The target is a Rieske domain-containing protein from Cytophagales.

Target sequence: MKTFTLGQSREQVMALIPDRGIKLVQLGTVKICVSRLGNEFFAFETLCPHQKTPLHQGQVTGLAEVICPLHHFRFDLHTGQVRSGNCAELKVYKNLLCEEGLQIFI

Starting antibody Fv, with its heavy chain (HC) and light chain (LC) each numbered sequentially: VH: QVQLQQSGPRLVRPSQTLSLTCAISGDSISTNKYLWNWIRQSPSRGLEWLGYTHYSGSWDNDYAVSVKSRITVNPDTSRNQFTLQLNSVTPEDTALYYCAREGEIISLDYWGQGTLVTVSS VL: QSALTQPASVSGSPGQSITISCTGTSSNIGGYDLVSWYQQHPDKAPKVLLYYVNPRASGVSSRFSGSKSGNTASLTISGLQAEDQADYHCSSSRVDAKRVFGGGTKLTVL

Here is the predicted structure of the unmutated complex.
């Protein structure tokens, strides 16, 4: 398990990841998606498990779901479980918001 | 403020090893999020990515296929710097060499000043 | 040969808009929105202008904008000024984290 810190402060991370936004970021050699719902952050793999569509082009719902832009499959952002669709679960990563930024465990 | 300061010889003979250094100030090379790149520029090839070093609990490197057999990028945490070694150089390796930081937003946001290296007898 | 194709040169008059194209493949441009653009004045290191196709780096004029369609990204400079005369490079981070560049475009302001 590797630990990365996104940004340099809580404020900077909140600005980088807009509410209900999805950003593609690079932590060293690893590209991931980071999204936010209010003060809660979510980190997950970049490609939809169904047909590898880039998830940063999708949508985040108020129910903490990401919607794939291609076939609108829905994935739970806490667990990666499929809420709508028939495919593998989404790989999600644990995170912790600190004064120094958003820690992400990969 | 982050700054990248380059140093190294400007003339290298064919078949020798080209060695350049990039010193970092305002940031730590062992910060677990950046790629530390070497890039070169020539009139015939334009900008050409050569490789990087990256820290994530251990040091990882990747290199362009065109130079993979001859290149090494080495971090030095005690001096907060990283080096480029390019073995067995030929005149085709004559270029302006840059180091650059690759940030989280996947862009090269800080560049060194450049070092023109001539490979000639 | 460069992995990304740019025109070798482009010219425009002060006040006009110009566009510089950058064409690649699905593996370097089409699949991700990871295109960045760099301005390089003579004897200077490149300076980042845009990242993620369109957002501007800190301190970059709103006259610079970007777009992408399929495997082609574009840099547009509106309200062209003499100081915009420079070389412009596109770059992309591939899915395998290797970086590629275009061949560069020399912009002349007439």

Every structure and every effect on binding described here is a computational prediction, not a measurement.

The first variant carries LC R94D in CDR-L3, where the arginine's backbone forms a hydrogen bond with target Lys31. The modelled interface deteriorates sharply relative to the starting design, which remains the reference, meaning the best design so far. The variant cannot be placed on the target with confidence. A backbone bond does not itself require arginine, so the contacts leave this result unexplained.

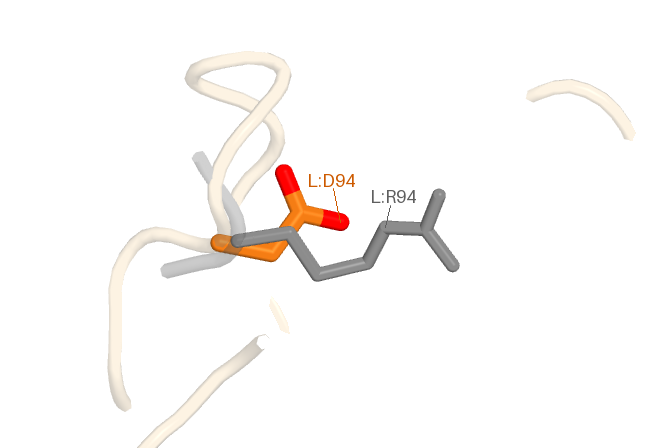
LC R94D has no target residue near enough to draw; close-ups show the old side chain in gray, the new one in orange and any target residues in blue. Here and below, any dashes link polar atoms that lie close in one sampled model; the text counts only contacts that most of the models share.

LC P55F replaces a CDR-L2 proline that has no consistent contact with the target. It is predicted to be strongly deleterious. Again no reliable binding orientation emerges. Exchanging a rigid proline for a bulky aromatic residue may disturb the loop, although no contact demonstrates this.

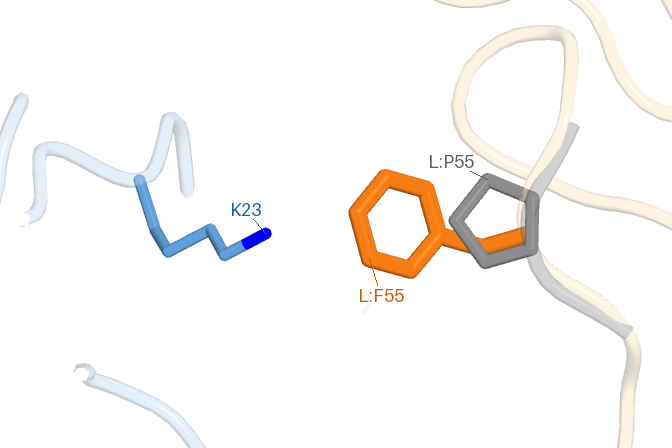
LC P55F is shown with target Lys23, with the variant superimposed on the reference pose.

In CDR-L1, LC Y32D replaces a tyrosine that lies against target Leu24 and Leu47 and hydrogen-bonds to target Thr46. The modelled interface improves greatly, and this variant becomes the reference. The aspartate still touches target Leu24 and forms a salt bridge with target Lys31. The antibody also shifts: HC Asn32 gains contact with target Thr3 and a hydrogen bond to Thr5, while HC Lys33 trades its bonds to the target backbone at Thr5, Gly7 and Gly28 for packing against Thr5. The new charge pair probably favors this orientation, so one replacement affects how both chains meet the target.

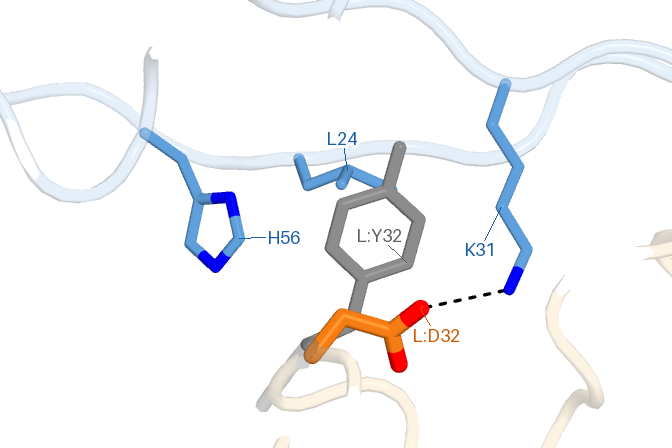
LC Y32D is shown with target Leu24, Lys31 and His56, with the previous binder superimposed on the new pose.

LC Y52F removes the hydroxyl from a CDR-L2 tyrosine that now rests against target Leu16. The replacement is predicted to be deleterious and is not kept. The phenylalanine touches target Lys23 instead. HC Ile105 loses target Gly7 and Gln12, and HC Glu104 exchanges contact with target Leu27 for a hydrogen bond to Gln12. The hydroxyl may help position the ring, and indirectly the nearby CDR-H3 loop.

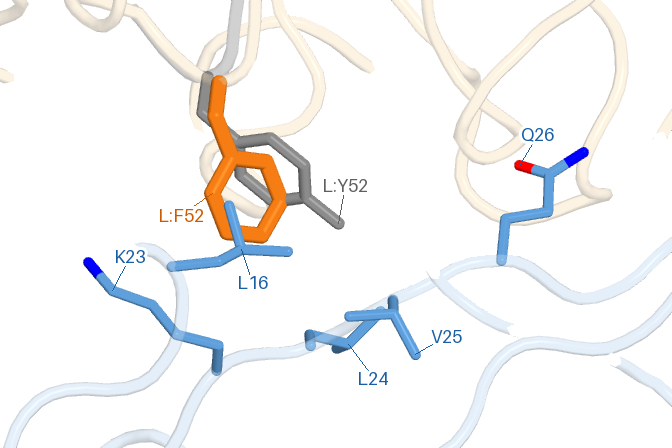
LC Y52F is shown with target Leu16 and Lys23 through Gln26.

HC R101Y alters a CDR-H3 arginine that only grazes target Gln8. The modelled interface deteriorates, so the reference stands. The tyrosine finds no lasting target contact, HC Lys33 loses its hydrogen bond to the backbone of target Glu100, and LC Tyr52 picks up target Lys23. With so little direct contact, the arginine may matter mainly by supporting the surrounding loops.

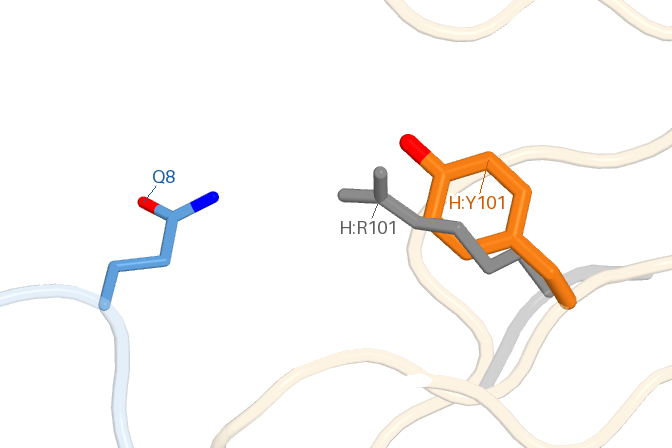
HC R101Y is shown beside target Gln8.

LC Y52V puts a small, branched side chain in place of the tyrosine that touches target Leu16. The predicted effect is strongly deleterious, and tyrosine stays. Valine contacts target Leu24, and the antibody shifts. HC Lys33 recovers its starting bonds to target Gly7 and Gly28 but loses Glu100, while HC Asn32 gives up the contacts it had gained with target Thr3 and Thr5. Taken with LC Y52F, this suggests that the ring and its hydroxyl both help hold the reference orientation.

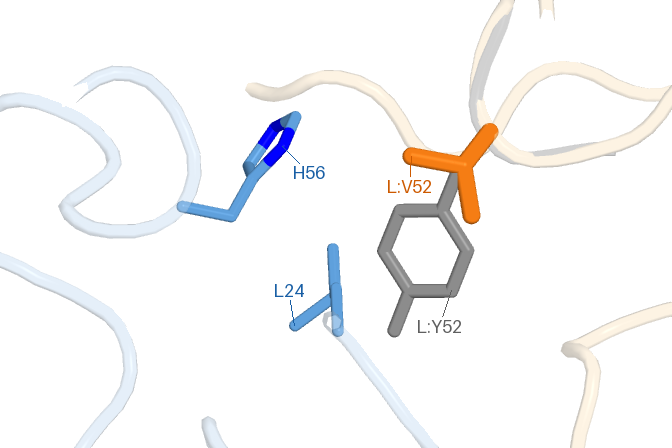
LC Y52V is shown with target Leu24 and His56, with the previous binder superimposed on the new pose.

In CDR-H2, HC D60E lengthens an acidic side chain that forms a salt bridge with target Lys2. The change is predicted to be neutral and is not carried forward. Glutamate preserves the bridge and also packs against the lysine, whose flexibility probably accommodates either length.

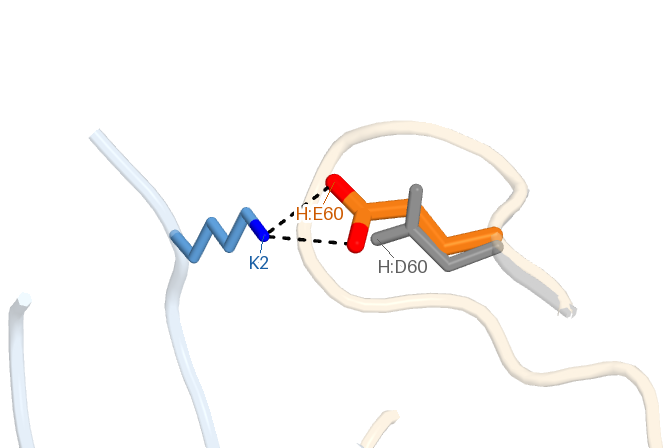
HC D60E is shown with target Lys2.

LC R94D is now made in the reference containing LC Asp32, where the arginine's backbone still bonds to target Lys31. The modelled interface is essentially unchanged, and the reference keeps arginine. Aspartate makes the same backbone bond. The replacement was very costly in the starting design, so its effect depends on context; perhaps the salt bridge from LC Asp32 now steadies this region.

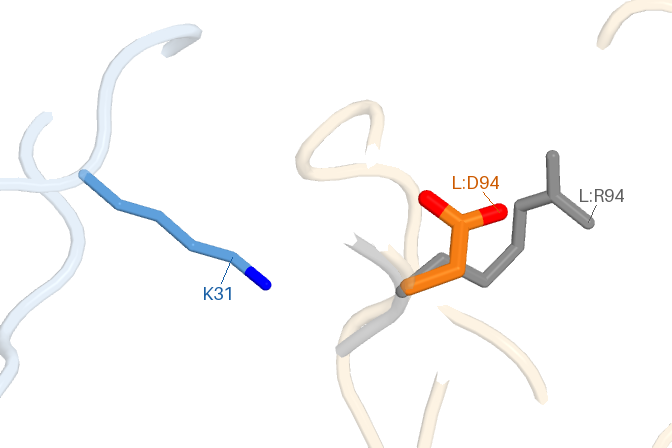
LC R94D is shown with target Lys31.

HC E104F replaces a CDR-H3 glutamate that lies against target Leu27. It is predicted to be beneficial and joins LC Y32D in the reference. The ring contacts target Phe4, Leu6 and Leu27, a hydrophobic patch formed by strand residues. HC Ser56 gains contact with target Lys2 and HC Ile105 with target Val13, although HC Tyr52 loses a hydrogen bond to the backbone of target Gly28. Removing the charge may account for the gain, since a carboxylate is costly to shield from water among nonpolar side chains.

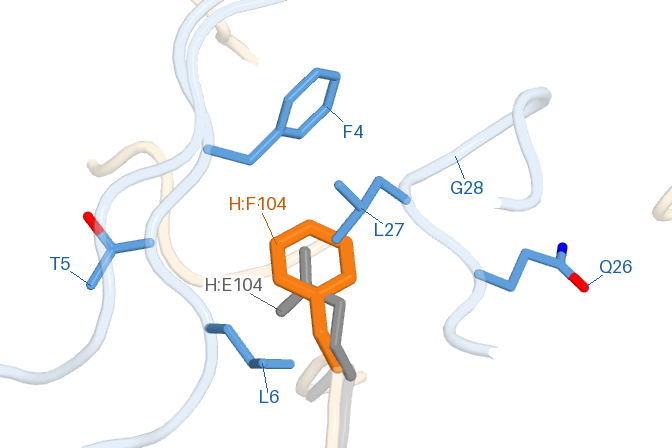
HC E104F is shown with target Phe4 through Leu6 and Gln26 through Gly28.

HC N32H changes a CDR-H1 asparagine that touches target Thr3 and Phe4 and hydrogen-bonds to the backbone of Thr3 and to the backbone and side chain of Thr5. The modelled interface holds steady, leaving the reference as it is. Histidine keeps everything except the bond to the side chain of target Thr5, which therefore seems dispensable.

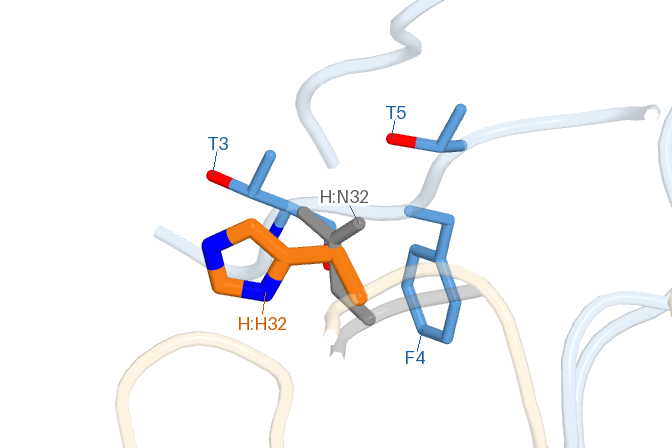
HC N32H is shown with target Thr3, Phe4 and Thr5.

HC F104G removes the ring that sits against target Phe4, Leu6 and Leu27. The predicted effect is neutral, and phenylalanine stays in the reference. Glycine only brushes target Leu6 and Gln26, while HC Leu35, Tyr52 and His54 rearrange their contacts around target Gly28 and Thr29. Because glycine does about as well as phenylalanine, the earlier gain probably owes more to losing glutamate than to adding aromatic packing.

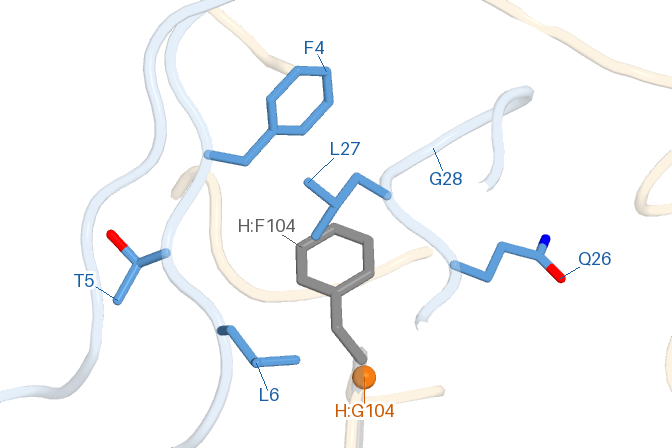
HC F104G is shown with target Phe4 through Leu6 and Gln26 through Gly28.

HC S56G trims a CDR-H2 serine that contacts target Lys2 and Phe4 and pairs backbone to backbone with Thr3. The modelled interface neither improves nor deteriorates appreciably, so serine is retained. Glycine loses the packing but preserves the backbone bond, which may be the more useful interaction here.

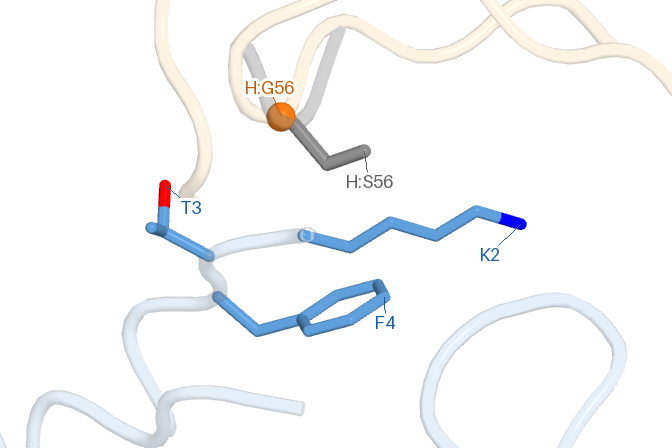
HC S56G is shown with target Lys2, Thr3 and Phe4.

In CDR-H1, HC K33G removes a lysine that lies against target Thr5 and hydrogen-bonds to the backbone of target Glu100. The modelled interface deteriorates severely, and the replacement is dropped. Glycine makes a backbone bond with target Gly28 as the antibody shifts. HC Asn32 loses its packing against target Thr3 and its bonds to Thr5, and new contacts with target Gln26 and Thr29 evidently do not compensate. The lysine probably helps keep CDR-H1 aligned with the target's N-terminal strand, whereas glycine may also loosen the loop.

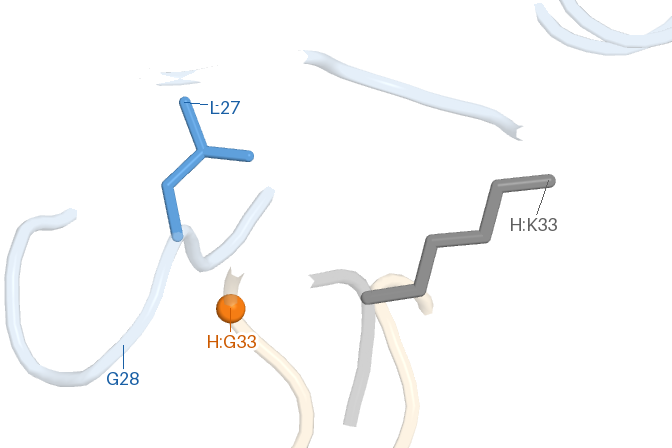
HC K33G is shown with target Leu27 and Gly28, with the previous binder superimposed on the new pose.

HC Y52H replaces a CDR-H2 tyrosine that rests on target Gly28 and bonds to the backbone of Thr29. It is predicted to be neutral and is not adopted. Histidine makes only glancing contact with those residues, while HC His54 gains contact with target Gly28, possibly offsetting the loss.

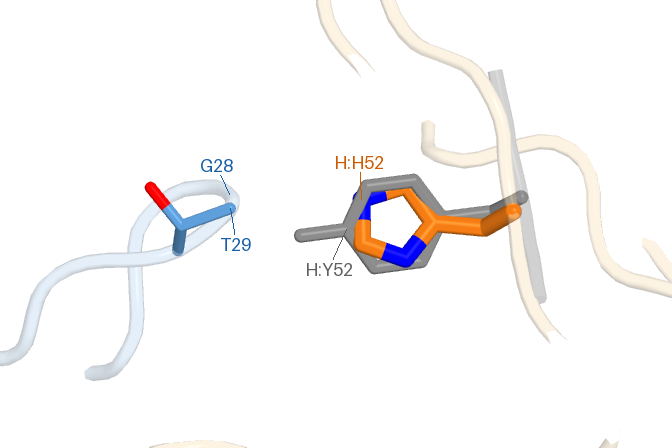
HC Y52H is shown with target Gly28 and Thr29.

LC S93L puts leucine in place of a CDR-L3 serine that hydrogen-bonds to target Gln26 and Lys31. The modelled interface fares about the same, and the reference is unchanged. Leucine packs against target Gln26 without those bonds. LC Arg94 also loses its bond to target Lys31, and HC Tyr52 its contacts with target Gly28 and Thr29. Either the new packing compensates or these interactions contribute little.

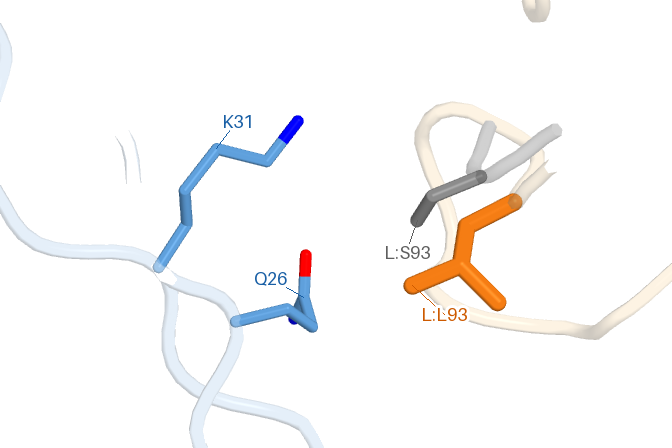
LC S93L is shown with target Gln26 and Lys31.

HC N32R introduces a long, positive side chain where asparagine runs along target Thr3, Phe4 and Thr5. The prediction is neutral, so asparagine remains. Arginine keeps only the packing against target Thr3 and the backbone bond with Thr5. Asparagine, histidine and arginine all share these contacts, suggesting that placement along the strand matters more than side-chain identity.

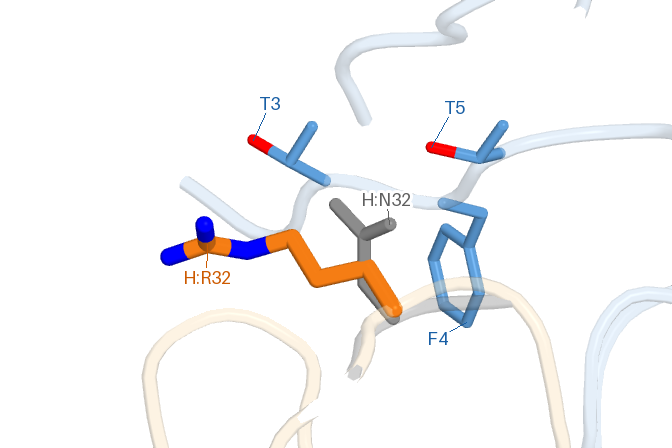
HC N32R is shown with target Thr3, Phe4 and Thr5.

HC S56R places arginine where serine touches target Lys2 and Phe4 and bonds to the backbone of Thr3. This is predicted to be deleterious, and serine stays. Arginine preserves those contacts but brings its positive charge close to target Lys2, whose salt bridge with HC Asp60 disappears. HC Ile106 also loses target Gln12. Since glycine is tolerated here, repulsion or crowding is a likelier cause than the loss of serine.

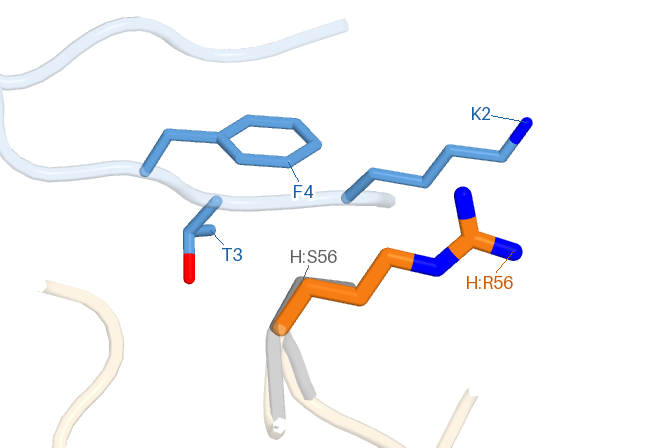
HC S56R is shown with target Lys2, Thr3 and Phe4.

The best design overall carries LC Y32D and HC E104F. Its interface is modelled with confidence and is predicted to be far better than that of the starting design.

Final sequence: VH: QVQLQQSGPRLVRPSQTLSLTCAISGDSISTNKYLWNWIRQSPSRGLEWLGYTHYSGSWDNDYAVSVKSRITVNPDTSRNQFTLQLNSVTPEDTALYYCAREGFIISLDYWGQGTLVTVSS VL: QSALTQPASVSGSPGQSITISCTGTSSNIGGDDLVSWYQQHPDKAPKVLLYYVNPRASGVSSRFSGSKSGNTASLTISGLQAEDQADYHCSSSRVDAKRVFGGGTKLTVL

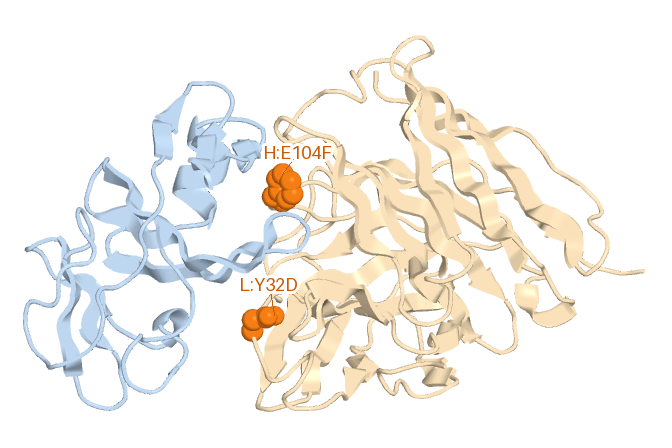
The final complex is shown with the target in pale blue, the binder in pale orange and the side chains changed by LC Y32D and HC E104F as orange spheres.

Against this target, the predictions favor acidic side chains facing the lysines at the site. Aspartate at LC 32 pairs with target Lys31 and gives the largest predicted gain, while either aspartate or glutamate at HC 60 pairs with target Lys2. Nearby, HC 56 does well with a small, uncharged residue, and arginine is best avoided there.

The predictions also favor an uncharged residue at HC 104, facing target Phe4, Leu6 and Leu27. Phenylalanine and glycine serve about equally, while glutamate does less well. The neighboring HC Ile105 packs against target Leu6, Val13 and Leu16, though no variant tests it.

HC 32 and HC 56 pair with the target's N-terminal strand through their backbones, and this alignment appears to depend on lysine at HC 33 and tyrosine at LC 52, so shortening either is disfavored. HC Arg101 and LC Pro55 are worth keeping despite little direct contact, although each is tested with only one aromatic replacement. There is more latitude at HC 32, HC 52 and LC 93, where the replacements tried are predicted to be neutral, and at LC 94 once LC Asp32 is present.